# Fitting a minibinder to a DUF507 family protein

The surface that this binder covers on its target, a DUF507 family protein, combines the amino terminus with nearby loops and helices. It offers a mixture of nonpolar and positively charged side chains.

Target sequence: MSCYFRHIKGILNEAGIEVTPGNKKEIDQAIHQIVEVAYKDCPHTWKKLRQQIIGDEQKKQDLVRRLQDALR

The starting binder, a helical protein of 86 residues: PKEKVNILKSLLANKEYEKFLEFLINFLKEIRDGFNSEEQDDIDDVRDDAISFLKYYLDNLGDPEVEMDIRSFAIDAIEFLEELLA

Computed backbone of the complex, before any changes:
């Protein structure tokens, strides 16, 4: 499991996404793509995620929608 | 193996983040082959993250935000090892 997953459990739950051994890599790749960080770079991905979700509910909801679309 | 987890805890308590990450990377490599494929995937993920954090730390020496992120990762890595080795 990637280093930032524990910080985004609420967002994943809001998106209706259950992390399993079979989909954890797909979720990780989708999040890297959304924040435009080359796979695999967990510290930089978390930095970009943090910047999007702290104090910006609109960007948080946009992240939820983008995750739902990527993981359909 | 539990003694090495205690070494990791000591390194974290002393704020020796470079040594913590280096020790963790080598320890995960050492124990990997003794676990099943699902556990090996988890070990590989934590090890890859530790390698990335080591580079991140060395590229940003003295940055307290970077140190906070490493400390958070280190706590999670120790919890992972304690569950794995239980």
């Amino acid at each position: 499991m990637s280093c930032y997953f524990r910080h985004i459990k609420g967002i994943l739950n809001e998106a209706g996404i259950e992390v399993t051994p079979g989909n954890k890599k797909e979720i990780d790749q989708a999040i890297h793509q959304i924040v435009e960080v080359a796979y695999k770079d967990c510290p930089h991905t978390w930095k970009k995620l943090r910047q999007q979700i702290i104090g910006d509910e609109q960007k948080k909801q946009d992240l939820v929608r983008r995750l739902q679309d990527a993981l359909r | 193996p539990k003694e090495k987890v205690n070494i990791l805890k000591s390194l974290l308590a002393n704020k020796e983040y470079e040594k913590f990450l280096e020790f963790l990377i080598n320890f995960l490599k050492e124990i990997r082959d003794g676990f099943n494929s699902e556990e090996q995937d988890d070990i590989d993920d934590v090890r890859d993250d530790a390698i990335s954090f080591l580079k991140y730390y060395l590229d940003n020496l003295g940055d307290p935000e970077v140190e906070m992120d490493i400390r958070s990762f280190a706590i999670d890595a120790i919890e992972f090892l304690e569950e794995l080795l239980a």

Every structure and effect described here is predicted by a model, and none comes from a binding experiment. Each variant is built from the best design so far, called the current lead, and its changes are carried forward only if it outperforms that lead.

## Val46 to Ala, Ile51 to Arg and Ser72 to Met

The first variant changes Val46 to Ala and Ile51 to Arg in binder helix 3, and Ser72 to Met in helix 4. The model cannot place the starting binder reliably, so the old residues have no assignable contacts.

The variant comes out ahead in the prediction and becomes the current lead. Met72 rests against target His7 and Trp46, Ala46 grazes target Met1, and Arg51 has no consistent partner. Methionine's long, flexible side chain plausibly suits the aromatic rings, although no single change can be credited.

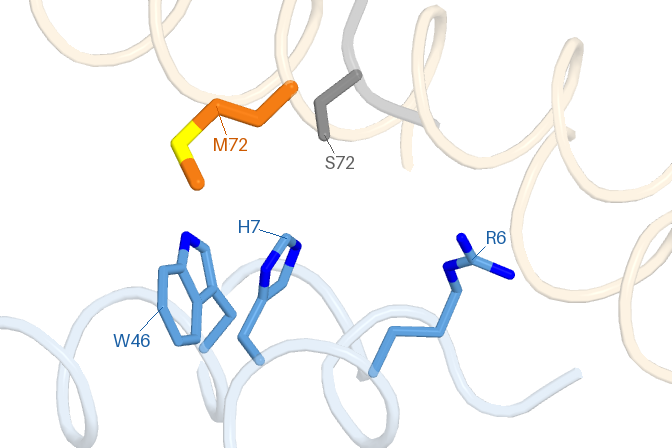
Ser72 to Met, with the old side chain in gray, the new one in orange, and target Arg6, His7 and Trp46 in blue. Each close-up shows one of several predicted models, with close polar atoms joined by dashes; the text goes by what most predictions agree on, which may be fewer bonds.

## Asp42 to Leu, Asp69 to Glu and Phe73 to Tyr

Binder Asp42 forms a backbone hydrogen bond with target Met1 and a salt bridge with target Lys24. In helix 4, Asp69 meets target Trp46 and Arg50, while Phe73 lies against target Met1 and Cys3.

Changing all three is expected to hurt, and the binder's placement becomes uncertain. Leucine cannot keep the salt bridge, and the longer glutamate or tyrosine's hydroxyl may fit poorly.

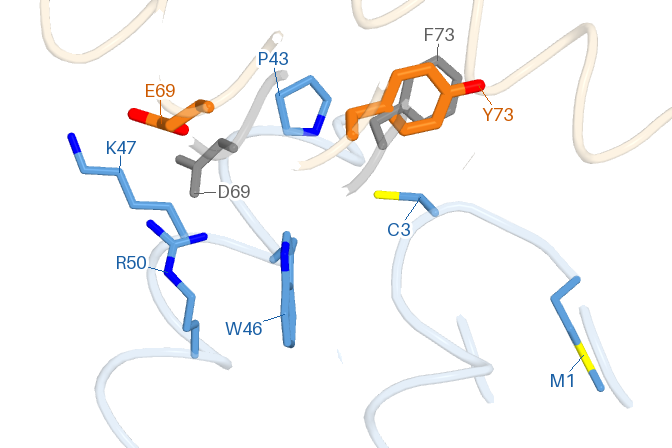
Asp69 to Glu and Phe73 to Tyr, with target Met1, Cys3, Trp46 and Arg50.

## Phe53 to Gln and Asp69 to Glu

Binder Phe53 covers target Cys3 and Pro43, and binder Asp69 pairs with target Arg50 while touching Trp46.

This variant is less likely to bind, by the model, and has no dependable docking position. Polar glutamine may be a poor substitute for a ring on a nonpolar patch, but Glu69, shared with the previous variant, could also be responsible.

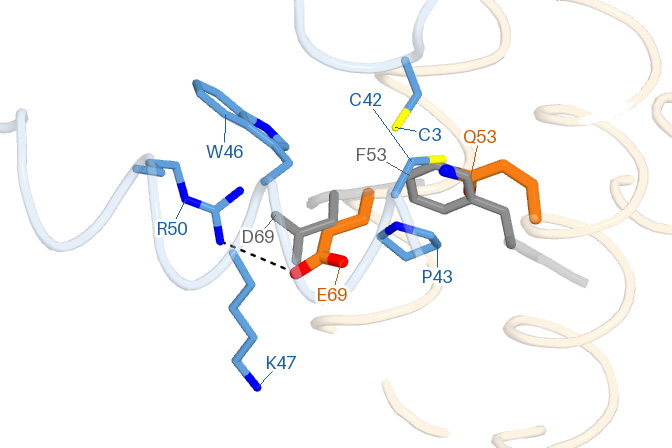
Phe53 to Gln and Asp69 to Glu, with target Cys3, Pro43, Trp46 and Arg50.

## Asp49 to Tyr

From helix 3, Asp49 hydrogen bonds to the backbone of target Cys3, touches target Cys3 and Cys42, and forms a salt bridge with target Lys40.

Tyrosine brings a large predicted loss, leaving no well-defined complex. Its ring is probably too bulky for a position so close to the target's backbone.

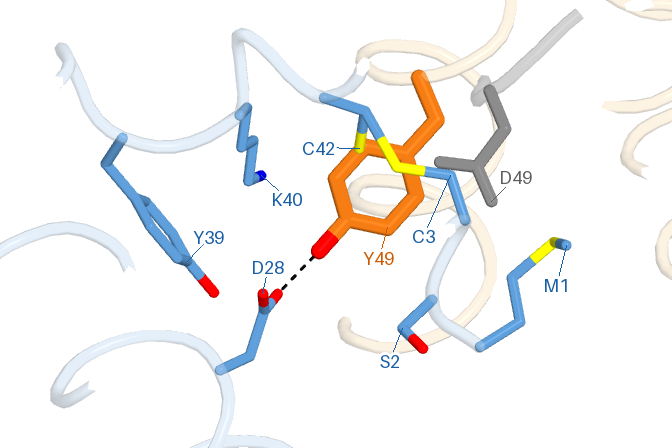
Asp49 to Tyr beside target Cys3, Lys40 and Cys42.

## Lys2 to Arg, Phe20 to Ala and Asp49 to Asn

Binder Asp49, next to target Cys3, Lys40 and Cys42, now becomes an amide. Lys2 in helix 1 and Phe20 in helix 2 make no lasting contact with the target.

The combination is computed to be favorable and is carried forward. Asn49 hydrogen bonds to the backbone of target Met1 and still touches Cys42, while binder Arg2 and Ala20 stay out of the interface. The salt bridge from position 49 thus seems dispensable, though the gain could come from any of the changes.

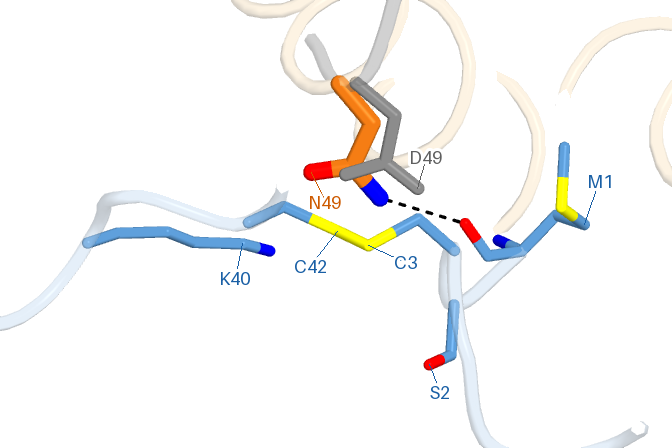
Asp49 to Asn beside target Met1, Cys3, Lys40 and Cys42.

## Asp45 to Ala and Asp76 to Leu

Binder Asp45 hydrogen bonds to the backbone of target Met1 and pairs with target Lys40. Asp76, in helix 4, leans on target Arg6 and hydrogen bonds to target His7.

The variant falls far behind in the prediction, and the model no longer settles on a complex. Neither new side chain can form hydrogen bonds or salt bridges, which likely matters on this polar part of the target.

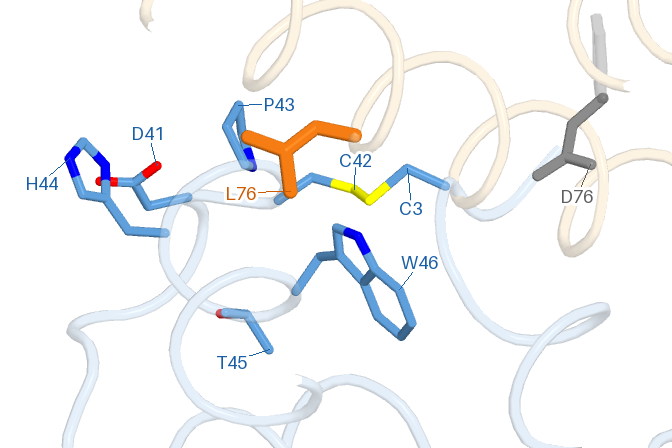
Asp76 to Leu, with the variant overlaid on the earlier design's pose and target Cys3, Cys42, Pro43 and Trp46 drawn.

## Glu83 to Ala

Near the end of binder helix 4, Glu83 forms a salt bridge with target Arg6.

Alanine is expected to hurt greatly, and the binder loses its defined position. As the only change, it suggests that this charge pair helps anchor the helix.

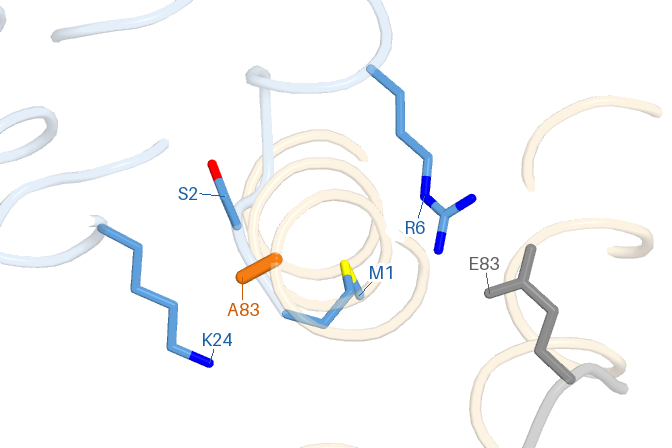
Glu83 to Ala, with the variant overlaid on the earlier design's pose and target Met1, Ser2, Arg6 and Lys24 drawn.

## Ala46 to Ile, Phe53 to Trp and Asp76 to Leu

In the current lead, Ala46 sits against target Met1, Phe53 against target Cys3 and Pro43, and Asp76 against target Arg6 and His7.

These changes are computed to be strongly unfavorable, with no reliable placement. Leu76 again removes the hydrogen bond to target His7, and the larger residues at 46 and 53 may add crowding.

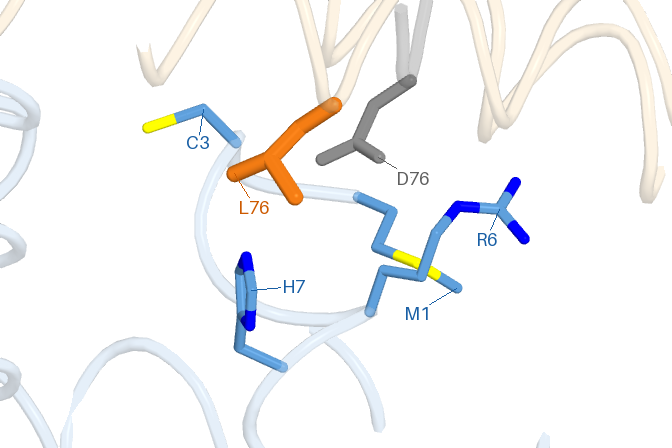
Asp76 to Leu near target Met1, Cys3, Arg6 and His7.

## Asp69 to Pro

Binder Asp69 now hydrogen bonds to target Trp46 as well as touching it, and remains paired with target Arg50.

With proline, the design is much less likely to bind, by the model, and its orientation is unresolved. Proline removes the carboxylate and lacks a backbone amide hydrogen, so it probably both loses contacts and distorts helix 4.

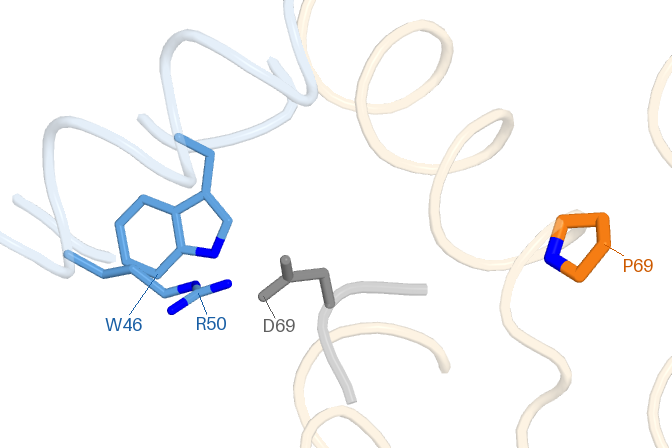
Asp69 to Pro near target Trp46 and Arg50, with the variant overlaid on the earlier design's pose.

## Ala46 to Val, Phe53 to Trp and Met72 to Asp

All three old residues provide packing: Ala46 with target Met1, Phe53 with target Cys3 and Pro43, and Met72 with target His7 and Trp46.

The result is a predicted loss. Trp53 spreads across target Cys3, Cys42, Pro43 and Trp46, but Val46 only brushes target Met1, and Asp72 scarcely reaches target His7. Binder Asp76 trades its hydrogen bond with target His7 for a salt bridge with Arg6, and target Met1 loses its contacts with binder Asp42 and Phe80. Broader coverage at one position apparently fails to offset loosening elsewhere.

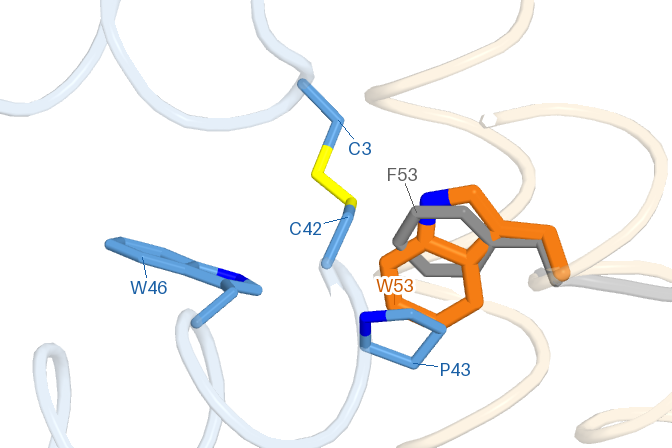
Phe53 to Trp with target Cys3, Cys42, Pro43 and Trp46.

## Ile75 to Ser

Ile75 lies in binder helix 4 and has no regular partner on the target.

Serine is expected to help, and this variant becomes the current lead. Ser75 also stays off the target, but its neighbor Asp76 now packs against target His7. The effect may be indirect, through a small adjustment in how the helix sits.

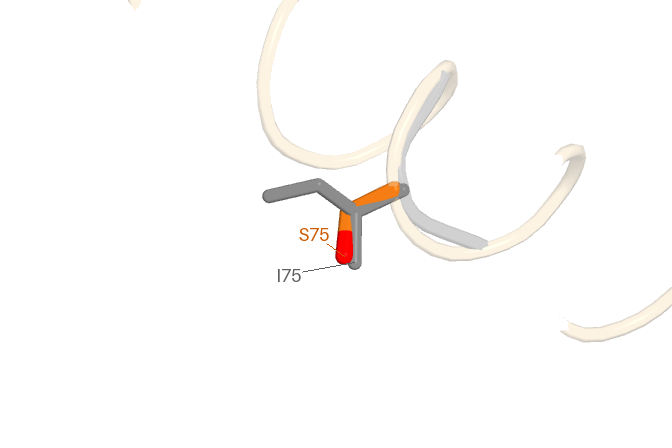
Ile75 to Ser, with no target residue near enough to show.

## Asp45 to Leu, Glu65 to Gln and Met72 to Asp

Binder Asp45 engages target Lys40 and the Met1 backbone. Glu65 pairs with target Arg50, and Met72 lies on target His7 and Trp46.

The prediction puts this variant far behind. Leu45 packs against target Met1, while Gln65 and Asp72 merely skim target Arg50 and Arg6, respectively. Binder Asp48 picks up target Lys40, but binder Glu38, Asn49 and Asp69 lose interactions with target Pro21, Cys3 and Trp46, respectively. Giving up the original charge pairs together with the methionine packing is a likely cause.

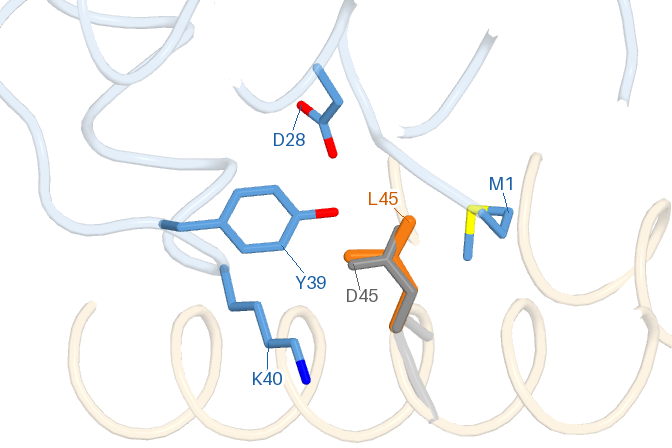
Asp45 to Leu near target Met1, Asp28, Tyr39 and Lys40, with the old binder overlaid on the new pose.

## Ala46 to Val, Asn49 to Asp and Met72 to Ser

These changes restore starting residues. They replace Ala46 on target Met1, Asn49 on target Met1, Cys3 and Cys42, and Met72 on target His7 and Trp46.

A large predicted loss follows, and, as at the start, the model cannot dock the binder with confidence. Binder Arg51 is still present, so it appears insufficient to hold the complex without the residues replaced here.

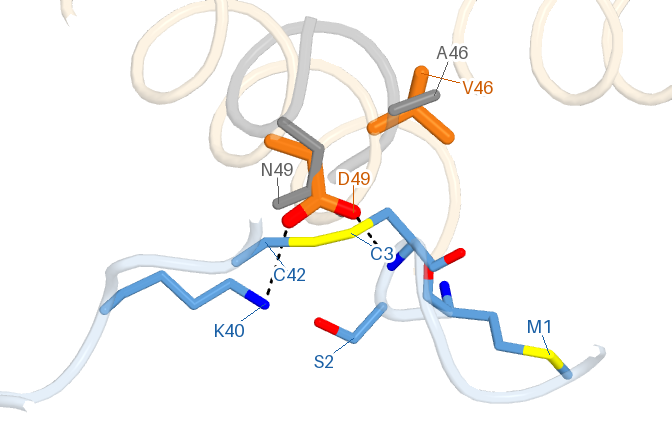
Asn49 to Asp and Ala46 to Val, with target Met1, Cys3, Lys40 and Cys42.

## Asp42 to Asn, Asn49 to Tyr and Phe53 to Val

Along binder helix 3, Asp42 holds target Met1 and Lys24, Asn49 hydrogen bonds to the target Met1 backbone, and Phe53 covers target Cys3, Cys42 and Pro43.

The set is computed to be highly unfavorable, and no clear arrangement emerges. Tyr49 was already costly alone. Removing the charge at 42 and shrinking the side chain at 53 may compound the problem.

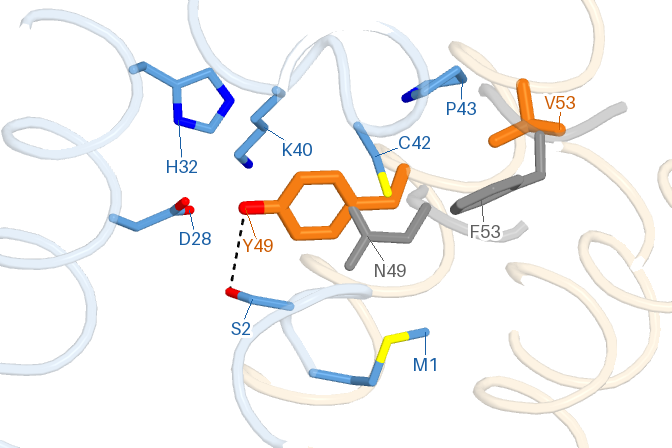
Asn49 to Tyr and Phe53 to Val, with target Met1, Lys40, Cys42 and Pro43.

## Ala20 to Phe, Asn49 to Asp and Met72 to Asp

Binder Ala20 has no stable target contact. Asn49 sits by target Met1, Cys3 and Cys42, and Met72 by target His7 and Trp46.

By the model, this variant is far less likely to bind. Phe20 stays out of the interface, Asp49 pairs with target Lys40, and Asp72 and Asp76 pair with target Arg6. However, binder Ala46 leaves target Met1, binder Asp69 leaves target Trp46, and binder Asp45 approaches the like charge of target Asp28. The new salt bridges may draw the binder away from a closer fit.

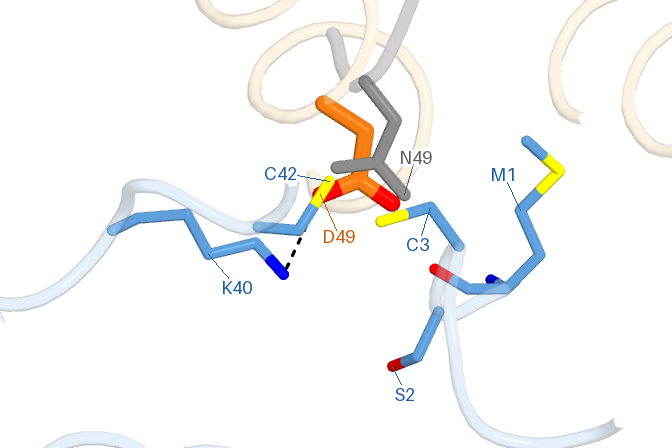
Asn49 to Asp beside target Met1, Cys3, Lys40 and Cys42.

## Phe73 to Met

Binder Phe73 presses against the sulfur-containing target residues Met1 and Cys3.

This single change is expected to hurt badly, and it leaves the binding geometry uncertain. Methionine is also nonpolar, so the position seems to depend on the breadth and rigidity of the ring.

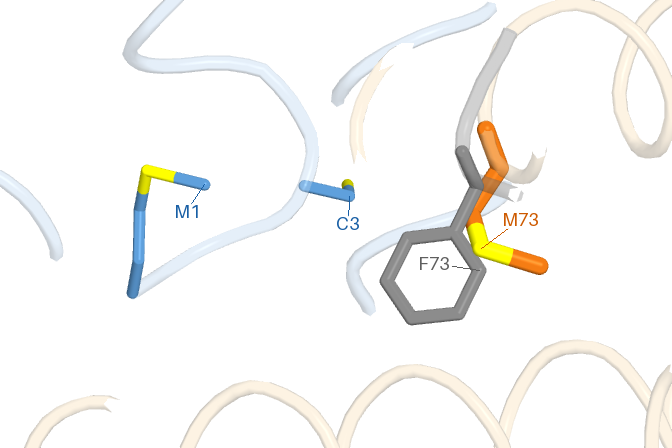
Phe73 to Met with target Met1 and Cys3.

## Tyr56 to Trp and Glu83 to Phe

Tyr56, in binder helix 3, rests on target Pro43, and binder Glu83 pairs with target Arg6.

The variant trails far behind in the prediction and has no trustworthy placement. Losing the salt bridge could explain this, as with Ala83, so the effect of Trp56 remains unknown.

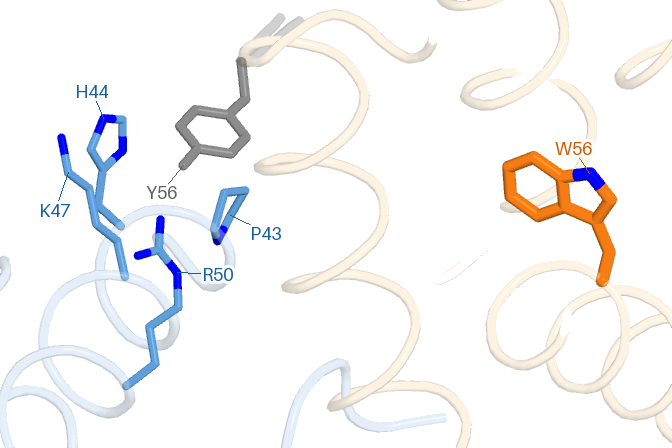
Tyr56 to Trp near target Pro43, His44, Lys47 and Arg50, with the variant overlaid on the earlier design's pose.

## Val66 to Ala and Leu85 to Phe

Val66 and Leu85 lie toward opposite ends of binder helix 4, and neither keeps contact with the target.

Together the changes give a predicted gain, and both are kept. Neither new residue engages the target, so the contacts do not explain the result. Alanine's greater tendency to form helices is one possible contribution.

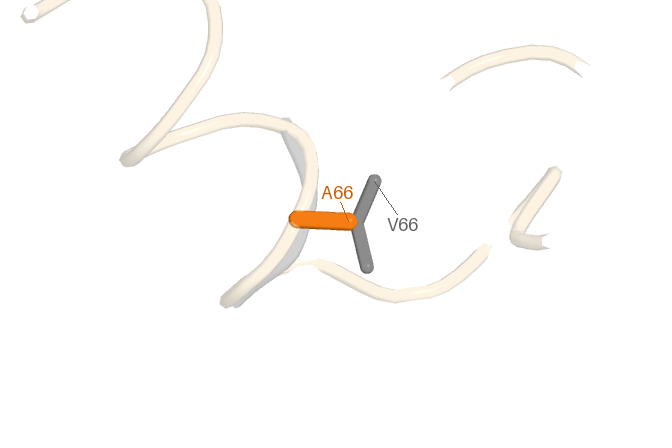
Val66 to Ala, with no target residue near enough to show.

## The resulting design

The best design overall has this sequence: PREKVNILKSLLANKEYEKALEFLINFLKEIRDGFNSEEQDDIDDARDNARSFLKYYLDNLGDPEAEMDIRMFASDAIEFLEELFA

It carries Lys2 to Arg, Phe20 to Ala, Val46 to Ala, Asp49 to Asn, Ile51 to Arg, Val66 to Ala, Ser72 to Met, Ile75 to Ser and Leu85 to Phe. By the model, it is far more likely to bind than the starting design, and its interface is predicted with confidence.

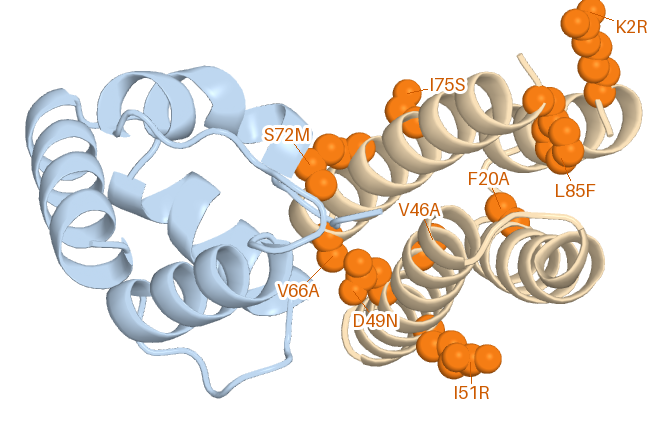
The final complex, with the target in pale blue, the binder in pale orange, and side chains that differ from the start as orange spheres.

## What this target asks of a binder

The predictions favor a closely fitted, largely nonpolar center on binder helices 3 and 4. Phe53 covers target Cys3, Cys42 and Pro43, with Ser52 and Tyr56 also meeting that proline. Small Ala46 and the rings of Phe73 and Phe80 pack around target Met1, while flexible Met72 lies on target His7 and Trp46. Binder position 49 suits a compact polar residue such as Asn, which can hydrogen bond to the target's backbone.

Around this center, the predictions favor acidic side chains. Binder Asp42 pairs with target Lys24, Asp45 with target Lys40, Glu65 and Asp69 with target Arg50, and Glu79 and Glu83 with target Arg6. Binder Asp69 and Asp76 add hydrogen bonds to target Trp46 and His7, respectively.

The clearest things to avoid, each computed to be very costly alone, are Tyr at binder position 49, Pro at 69, Met at 73 and Ala at 83. Combined changes argue more tentatively against Glu at 69, Leu at 76, and Asp or Ser at 72. Positions outside the interface can still yield predicted gains, but within it the model favors keeping the packing over exchanging it for extra salt bridges.